# Redesigning an antibody Fv against a bacterial deaminase-domain protein

The target is a bacterial CMP/dCMP-type deaminase domain-containing protein: MEQKLFQAAKVFMESRYPTGWGGVAALATESGKILISVAPETGNDALSLCMEVGACLEAHKINEKITHSLCICRESEHSNILILTPCGICQERLSYWGGDVLVAVSTAENKLLFKPLRELMPYHWSIVNGVQL

The starting Fv, numbered sequentially along each chain, is: VH: DVQLQESGPSLVKPSQTLSLTCSVTGDPDKVHRLSWIRKFPGNRLEYMGYVLSEEYNIYNPSLKSRISITRDTSKNQYYLDLNSVTTEDTATYYCANTAGTYWGQGTLVTVSA VL: DIVLTQSPATLSVTPGNSVSLSCRASQSIRGFLHWYQQKSHESPRLLIKYATTRLSGIPSRFRGRGRGTRFRLSINSVETEDFGMYFCQQSFSSSYTFGGGTKLEIK

A model of the two together, with the target as the first chain:
């Protein structure tokens, strides 16, 4: 799944953003569906949404559990594809599906590496209610 | 489409290791989180554990000291090892995906002297 | 572990009548509850995923409801092929668990 998810995101990014900056999120569900989303470039940063939001909402609409999340970007068609750790807001959104969601993380080597979400949030606030991620 | 098939011995002696294989045919991405479930006499189901990824497995805490789930992606096979079995481990063993949409036929394993 | 308590343990019904099976969780599991049917000598069959979503090929007489700690499976106008065991299963925690089952039998 991990390599398939990366290829799906890459193919869509190359098609949707053939030149210039591109950024894509690709999420997998437990049934094996791949959900791809992008975020609009807004002139008002208070209205900005993470690339993952569209796919998160789609997963909930179709009532399926997210199992994987991957974000990629590139500066241009001539640049390397970078893997982006989800931001703190997107980590919290993904936690709806639990700490077993595998998220692609940034590494110094820019390698395809997935970690359980709970490892990114080892002190998640839910523990005060007896719920470990 | 996807098919799952359990294979292994039908009889295991106490204190030995129970070892089962789940063979997957068809699209492996539809079974990316493979699980093992067993049904005891008396119709009780127990989720034994599942593969989260190549590096991570989730095990039932009651089995954590005795269970191992591994895989060979080149053969499209998953393996269950349950160490130090007793007669209480007599059950029908199933492999399935965690979504629950694909199940093997199940294999009865009897633990008896 | 999250304990799922199914009731009743056995439910006797005449074909054509409707029934409702209960599953109660020891803590909130939101909507991460699934319903399985298992007939004698068969593998479990997933009927309803995520409390309410019926799988393709499952008859519309099966309906799932609930969220949080209380869930129900309804079978409207029970047919003879519906007799067997019914299990709920949660996928909210990483340690998945099944309920103890409800046996649906002919009255």
């Amino acid at each position: 799944m991990e390599q398939k998810l990366f290829q799906a995101a890459k193919v869509f990014m190359e098609s949707r953003y053939p030149t210039g900056w591109g950024g894509v999120a690709a999420l997998a569900t437990e049934s094996g569906k791949i959900l791809i989303s992008v975020a609009p470039e807004t002139g008002n940063d208070a209205l900005s949404l993470c690339m993952e939001v569209g796919a998160c909402l789609e997963a909930h609409k179709i009532n399926e559990k997210i199992t994987h999340s991957l974000c990629i970007c590139r500066e241009s068609e001539h640049s390397n594809i970078l893997i982006l750790t989800p931001c703190g807001i997107c980590q919290e959104r993904l936690s709806y599906w639990g700490g077993d969601v595998l998220v692609a993380v940034s590494t110094a080597e820019n390698k395809l590496l997935f970690k359980p979400l709970r490892e990114l949030m080892p002190y998640h606030w839910s523990i005060v209610n007896g719920v470990q991620l | 489409d996807v098919q799952l098939q359990e294979s292994g011995p039908s009889l295991v002696k106490p204190s030995q290791t129970l070892s089962l294989t789940c063979s997957v045919t068809g699209d492996p991405d539809k079974v990316h989180r493979l699980s093992w479930i067993r049904k005891f006499p008396g119709n009780r189901l127990e989720y034994m554990g599942y593969v989260l990824s190549e590096e991570y497995n989730i095990y039932n805490p009651s089995l954590k000291s005795r269970i191992s789930i591994t895989r060979d992606t080149s053969k499209n096979q998953y393996y269950l090892d349950l160490n130090s079995v007793t007669t209480e481990d007599t059950a029908t063993y199933y492999c399935a995906n965690t979504a629950g949409t694909y199940w093997g036929q199940g294999t009865l394993v009897t633990v008896s002297a | 572990d999250i304990v799922l308590t199914q009731s009743p343990a056995t439910l006797s019904v005449t074909p054509g009548n409707s029934v409702s099976l209960s599953c109660r969780a020891s803590q909130s599991i939101r909507g991460f509850l699934h319903w399985y049917q298992q007939k004698s000598h068969e593998s479990p069959r997933l009927l309803i995923k995520y409390a309410t979503t019926r799988l393709s090929g499952i008859p519309s007489r099966f309906r799932g409801r609930g969220r949080g700690t209380r869930f129900r499976l309804s079978i409207n106008s029970v047919e003879t092929e519906d007799f067997g065991m019914y299990f709920c299963q949660q996928s909210f925690s990483s340690s998945y668990t099944f309920g103890g089952g409800t046996k649906l039998e002919i009255k």

All structures and binding changes here are computed predictions, not laboratory measurements.

## 1. Heavy-chain S53→W and light-chain Y50→V

The predicted verdict on heavy-chain S53→W with light-chain Y50→V is that binding worsens greatly. In the starting design, S53 in CDR-H2 rests against target L102, while Y50 in CDR-L2 hydrogen-bonds to target E30 and lies against N63 and K65. The mutant cannot be placed reliably on the target. Tryptophan may crowd L102, or valine may be too short to replace the ring.

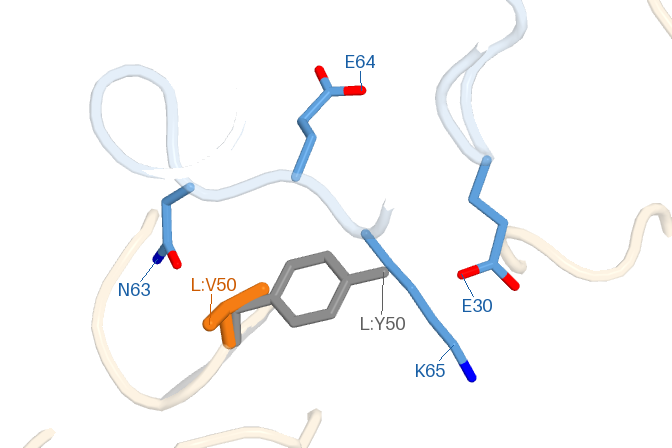
Light-chain Y50→V laid onto the earlier design's pose near target E30, N63, E64 and K65, with the old side chain gray, the new one orange and target residues blue. Dashes in these pictures mark polar contacts in a single prediction; the discussion ignores those that don't recur across predictions.

## 2. Light-chain Y96→L

With light-chain Y96→L, predicted binding comes out weaker than for the starting design. This CDR-L3 tyrosine hydrogen-bonds to K65 in a target loop. Leucine has no hydroxyl to offer the lysine, which may explain the loss, although the mutant's modelled position is too uncertain to show new contacts.

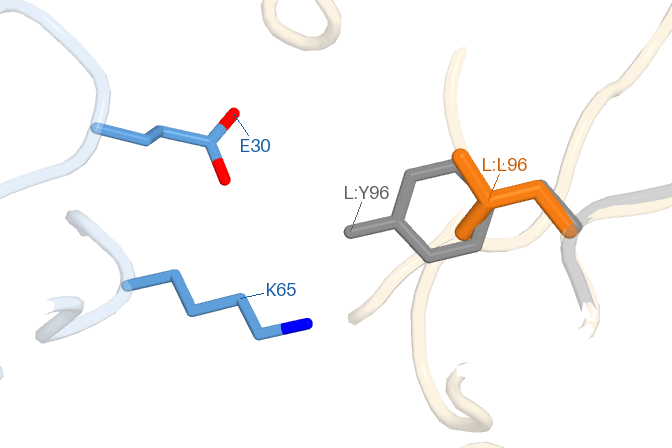
Light-chain Y96→L with target E30 and K65.

## 3. Light-chain F32→W and S91→D

With light-chain F32→W and S91→D installed, the Fv is predicted to be a superior binder. In CDR-L1, F32 lies against the target's helical Y96 and W97, and the larger tryptophan also reaches K65. In CDR-L3, D91 keeps the serine's backbone hydrogen bond to K65 and adds a salt bridge, despite sitting near the like-charged target E30. Light-chain K49 meanwhile switches its salt bridge from target E64 to E30.

Enclosing K65 more fully plausibly explains the gain, though the credit cannot be divided. Both changes are carried forward.

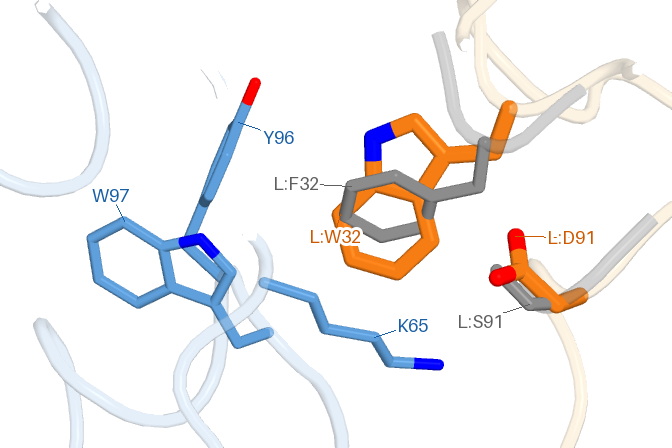
Light-chain F32→W and S91→D with target K65, Y96 and W97.

## 4. Heavy-chain Y56→G

In short, with heavy-chain Y56→G the Fv is predicted to bind worse than the best design so far, mutant 3. The CDR-H2 tyrosine hydrogen-bonds to K115 on a target strand and covers P116 and E119. Glycine, lacking a side chain, holds none of these. Heavy-chain E55 picks up a salt bridge to K115 and L52 meets P116, but these are apparently incomplete substitutes.

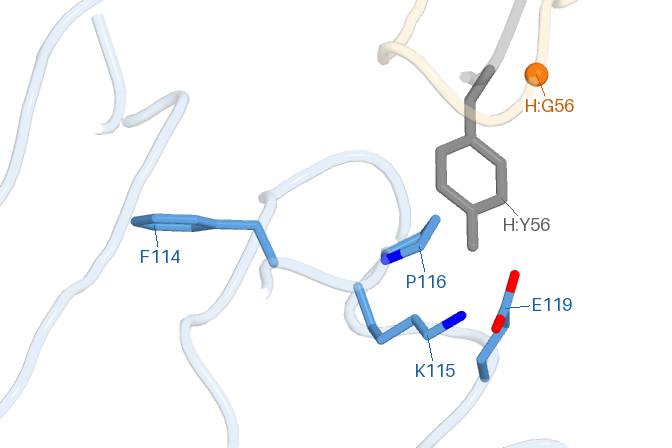
Heavy-chain Y56→G with target F114, K115, P116 and E119.

## 5. Light-chain Y50→E and D91→E

The model estimates that light-chain Y50→E with D91→E greatly diminishes binding. E91 preserves the aspartate's contacts with target K65. E50 still touches target N63 but loses the tyrosine's hydrogen bonds to E30 and the K65 backbone, and the salt bridge from light-chain K49 to E30 disappears. Position 50 is the likelier cause, since it trades a ring for another negative charge near an acidic target residue.

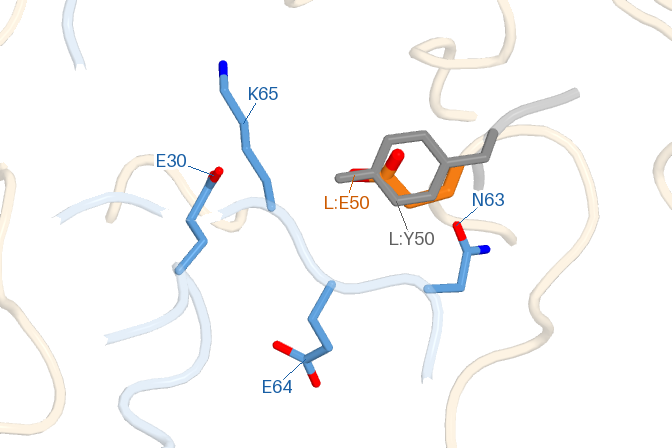
Light-chain Y50→E with target E30, N63, E64 and K65.

## 6. Heavy-chain L52→I and light-chain D91→S

For heavy-chain L52→I with light-chain D91→S, the computed verdict is worsened binding. L52 in CDR-H2 touches target D100 and L102, whereas isoleucine, which branches closer to the backbone, retains only D100. The restored S91 forms no salt bridge and only grazes target K65. This fits a useful role for the aspartate, but the lost L102 contact could also contribute.

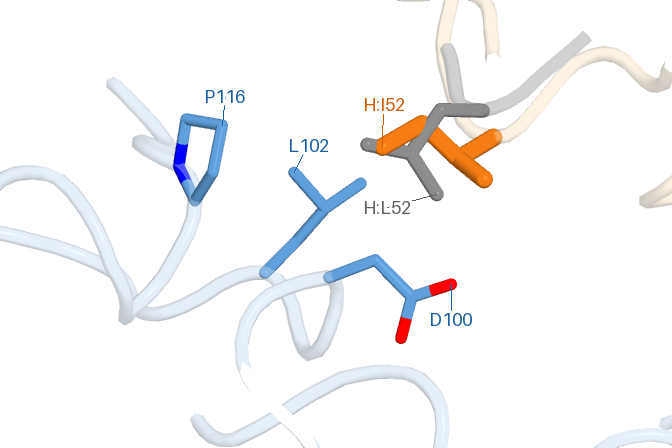
Heavy-chain L52→I with target D100, L102 and P116.

## 7. Heavy-chain R33→S

With heavy-chain R33→S, modelled binding comes out far weaker than for the best design so far. This CDR-H1 arginine lies along target T67 and hydrogen-bonds to the backbones of both T67 and D100. Serine is too short to span them and makes no lasting contact. Heavy-chain D29 and H32 also lose contacts, suggesting that the arginine anchors the whole loop.

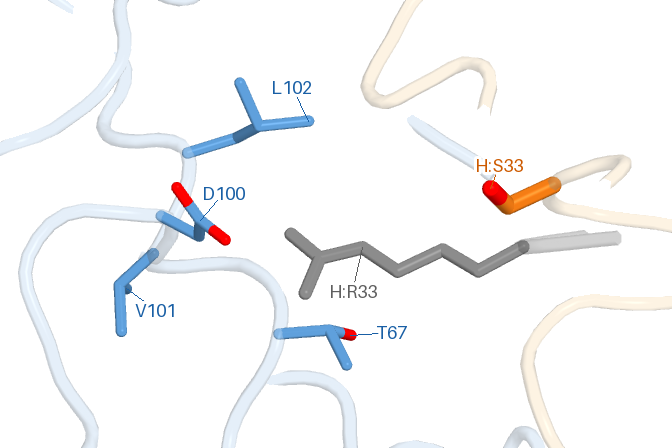
Heavy-chain R33→S with target T67, D100, V101 and L102.

## 8. Light-chain T53→H

With light-chain T53→H in place, the Fv is expected to be a roughly equivalent binder. The CDR-L2 threonine hydrogen-bonds to N63 in a target loop, while histidine only brushes that residue. The bond therefore seems to contribute little, as is common when water can replace a polar partner. With no gain, T53 stays.

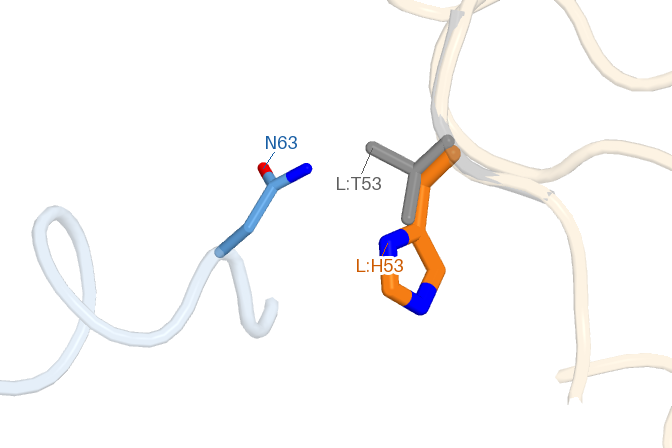
Light-chain T53→H with target N63.

## 9. Heavy-chain D29→S and Y56→L

The outlook for heavy-chain D29→S with Y56→L is much worse predicted binding. D29 in CDR-H1 touches target M1 and forms a salt bridge with K4, and serine holds neither. L56 keeps the contact with target P116 but loses E119 and the hydrogen bond to K115. Two separate patches thus give up contacts, and their costs cannot be told apart.

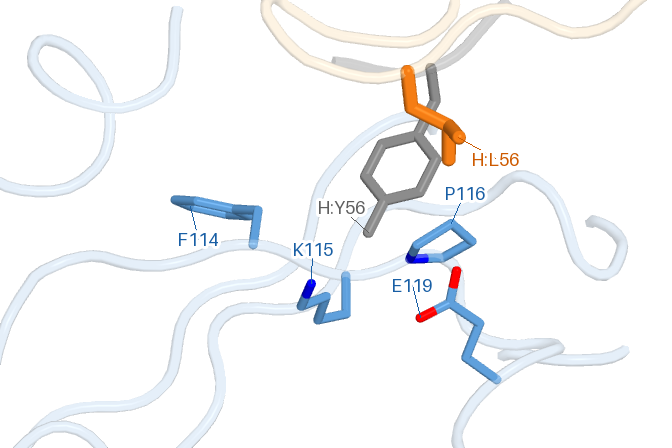
Heavy-chain Y56→L with target F114, K115, P116 and E119.

## 10. Heavy-chain L52→F and light-chain K49→I

By the model's estimate, heavy-chain L52→F with light-chain K49→I sharply reduces binding. No dependable arrangement of the complex emerges, so only the old contacts offer clues. Phenylalanine may be too bulky where L52 meets target D100 and L102. Isoleucine at framework position 49 cannot replace the lysine's salt bridge to target E30.

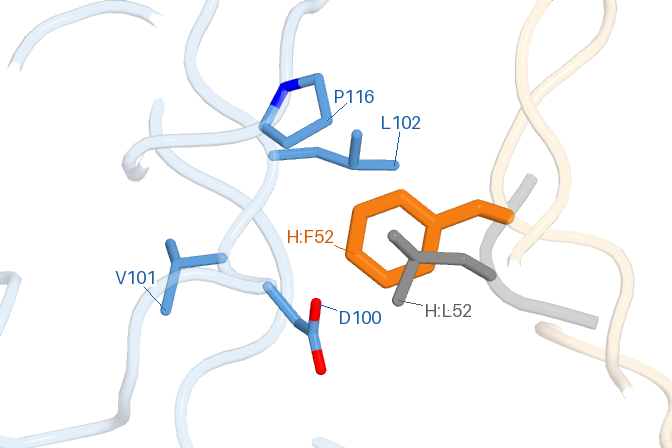
Heavy-chain L52→F with target D100, V101, L102 and P116.

## 11. Heavy-chain A99→S and T101→E

The predicted verdict on heavy-chain A99→S with T101→E is poorer binding. Both lie in CDR-H3. Serine touches target E30 as alanine does, and neither residue at 101 makes sustained contact, so the direct contacts do not explain the result. The effect may be indirect, since heavy-chain H32 gives up target E30 and T67 and meets G32 instead.

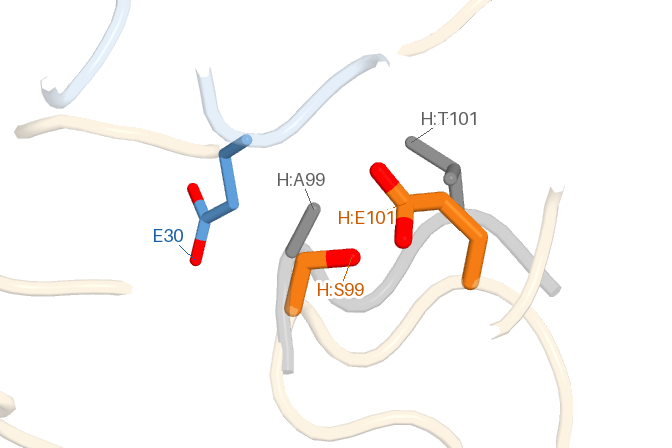
Heavy-chain A99→S and T101→E with target E30.

## 12. Heavy-chain D29→L

With heavy-chain D29→L, computed binding comes out stronger than for the best design so far. Leucine gives up the salt bridge to target K4 but lies against both M1 and K4. Methionine and the hydrocarbon stem of lysine offer nonpolar surface, and covering it may be worth more than pairing charges. Elsewhere, heavy-chain I58 and light-chain S94 gain contacts with target D100. L29 is carried forward.

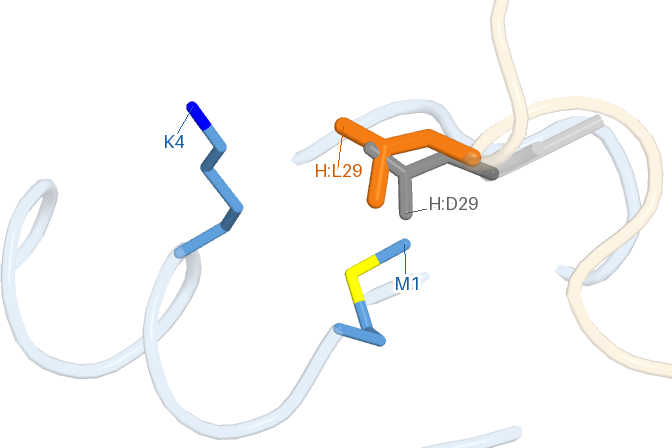
Heavy-chain D29→L with target M1 and K4.

## 13. Heavy-chain N57→A and light-chain Y50→F

With heavy-chain N57→A and light-chain Y50→F installed, the Fv is predicted to bind better than mutant 12. Position 57 in CDR-H2 has no persistent target contact before or after. F50 keeps a ring against target N63 but loses the hydrogen bonds to E30 and the K65 backbone, while heavy-chain T98 gains one to E30.

The tyrosine hydroxyl thus appears dispensable, though the contacts do not reveal which change brings the gain. Both are carried forward.

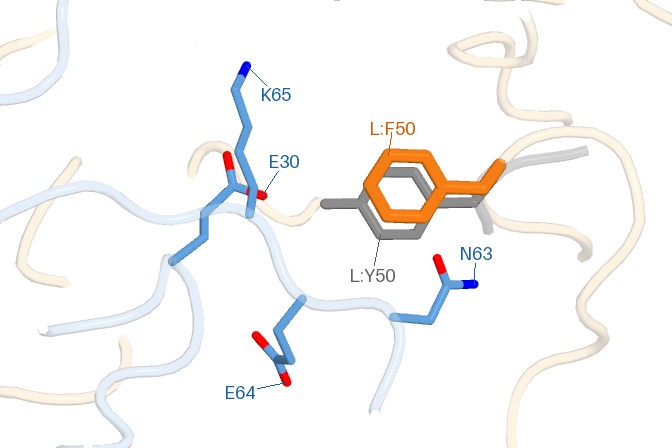
Light-chain Y50→F with target E30, N63, E64 and K65.

## 14. Heavy-chain R33→Y and L52→P

In brief, with heavy-chain R33→Y and L52→P the Fv is expected to bind far worse than the best design so far, mutant 13. The model finds no trustworthy placement for it. Tyrosine probably cannot reproduce arginine's hydrogen bonds to the backbones of target T67 and D100, echoing mutant 7. Proline replaces a leucine that touches D100 and may also distort CDR-H2.

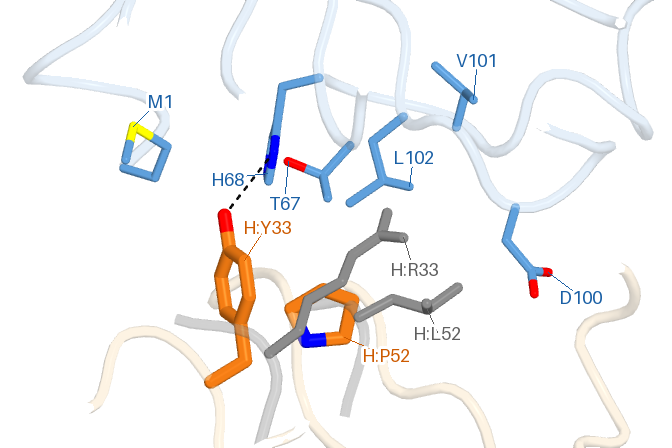
Heavy-chain R33→Y and L52→P with target M1, T67, H68, D100, V101 and L102.

## 15. Light-chain K49→E

The model estimates that light-chain K49→E severely weakens binding. The lysine forms a salt bridge with target E30, whereas glutamate finds no stable partner and would be repelled by that residue. Because this change stands alone, it is the clearest sign that charge matters here, even though the position lies outside the CDRs.

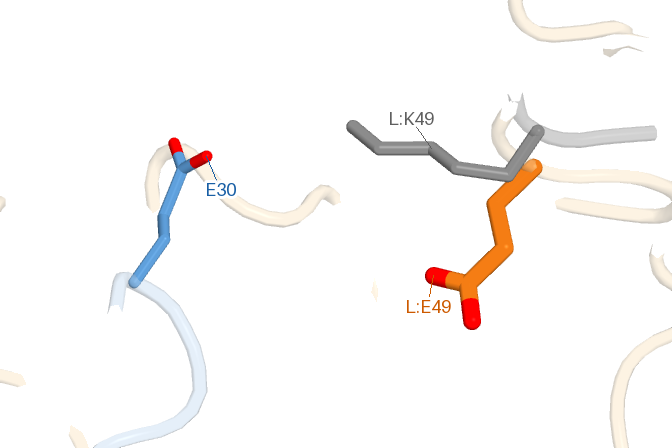
Light-chain K49→E with target E30.

## 16. Heavy-chain Y56→F and light-chain F50→L

For heavy-chain Y56→F with light-chain F50→L, the predicted verdict is greatly worsened binding. F56 stays against target P116 but lacks the hydroxyl that bonds to K115. L50 still touches target N63, yet neighbouring light-chain K49 shifts its salt bridge from E30 back to E64. Either change could be responsible, as earlier mutants lacking the hydroxyl at 56 or the ring at 50 also fare poorly.

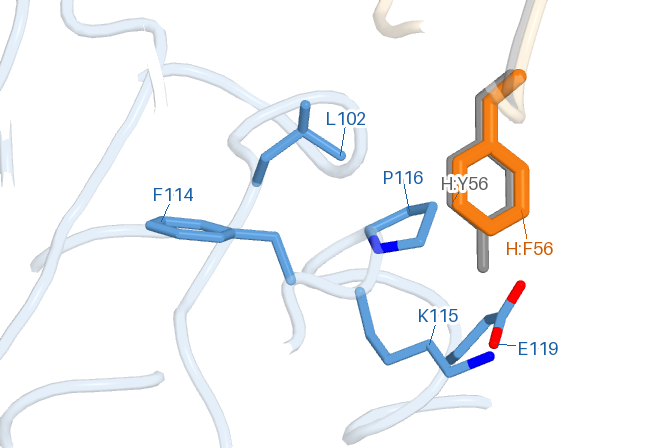
Heavy-chain Y56→F with target L102, F114, K115, P116 and E119.

## 17. Light-chain R30→F and K49→S

With light-chain R30→F and K49→S, expected binding comes out far weaker than for the best design so far. R30 in CDR-L1 lies against target Y96 and hydrogen-bonds to its backbone, a bond the phenylalanine side chain cannot make. Serine cannot supply the salt bridge to target E30. The mutant's position is unresolved, and since K49 is also lost, the importance of R30 remains open.

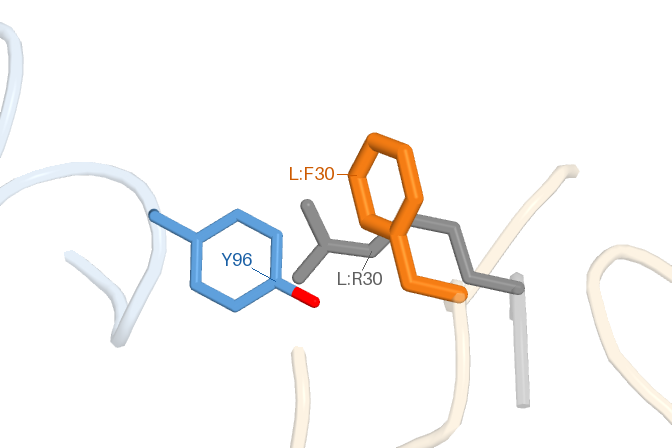
Light-chain R30→F with target Y96.

## The final design

The best design overall is mutant 13, predicted to bind far better than the starting Fv, with a confidently modelled interface. It carries heavy-chain D29→L and N57→A, and light-chain F32→W, Y50→F and S91→D.

Its sequence is: VH: DVQLQESGPSLVKPSQTLSLTCSVTGDPLKVHRLSWIRKFPGNRLEYMGYVLSEEYAIYNPSLKSRISITRDTSKNQYYLDLNSVTTEDTATYYCANTAGTYWGQGTLVTVSA VL: DIVLTQSPATLSVTPGNSVSLSCRASQSIRGWLHWYQQKSHESPRLLIKFATTRLSGIPSRFRGRGRGTRFRLSINSVETEDFGMYFCQQDFSSSYTFGGGTKLEIK

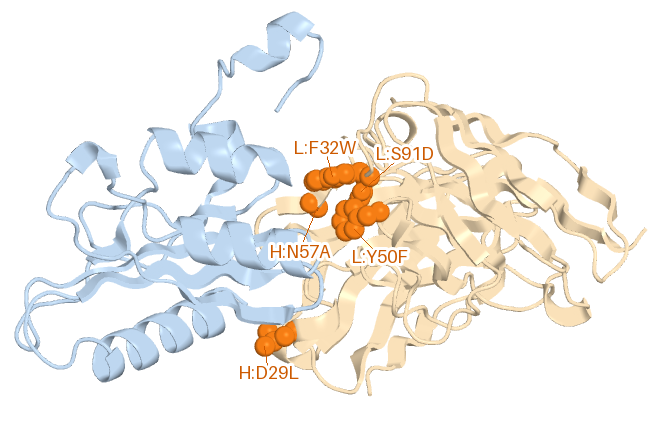
The whole final complex, with the target pale blue, the binder pale orange and side chains that differ from the start as orange spheres.

## What this target wants from a binder

Single changes give the firmest guidance. The predictions favor arginine at heavy-chain 33 to reach the backbones of target T67 and D100, and lysine at light-chain 49 to pair with target E30. They favor tyrosines at heavy-chain 56 and light-chain 96, for target K115 and K65 respectively. Against target M1 and K4, they prefer nonpolar leucine at heavy-chain 29 to a salt-bridging aspartate.

Paired changes support more tentative preferences. These are tryptophan at light-chain 32 and aspartate at light-chain 91 around target K65, an aromatic ring at light-chain 50 against target N63, and leucine at heavy-chain 52 beside target D100. Light-chain 53 tolerates histidine as well as threonine.

The predictions argue against shortening heavy-chain R33, stripping the side chain from heavy-chain Y56, or placing an acid at light-chain 49 or, less certainly, 50. Polar contacts are best judged individually: those to the target's T67 and D100 backbones appear worth protecting, while those to K4 and N63 can be given up without a predicted loss of binding.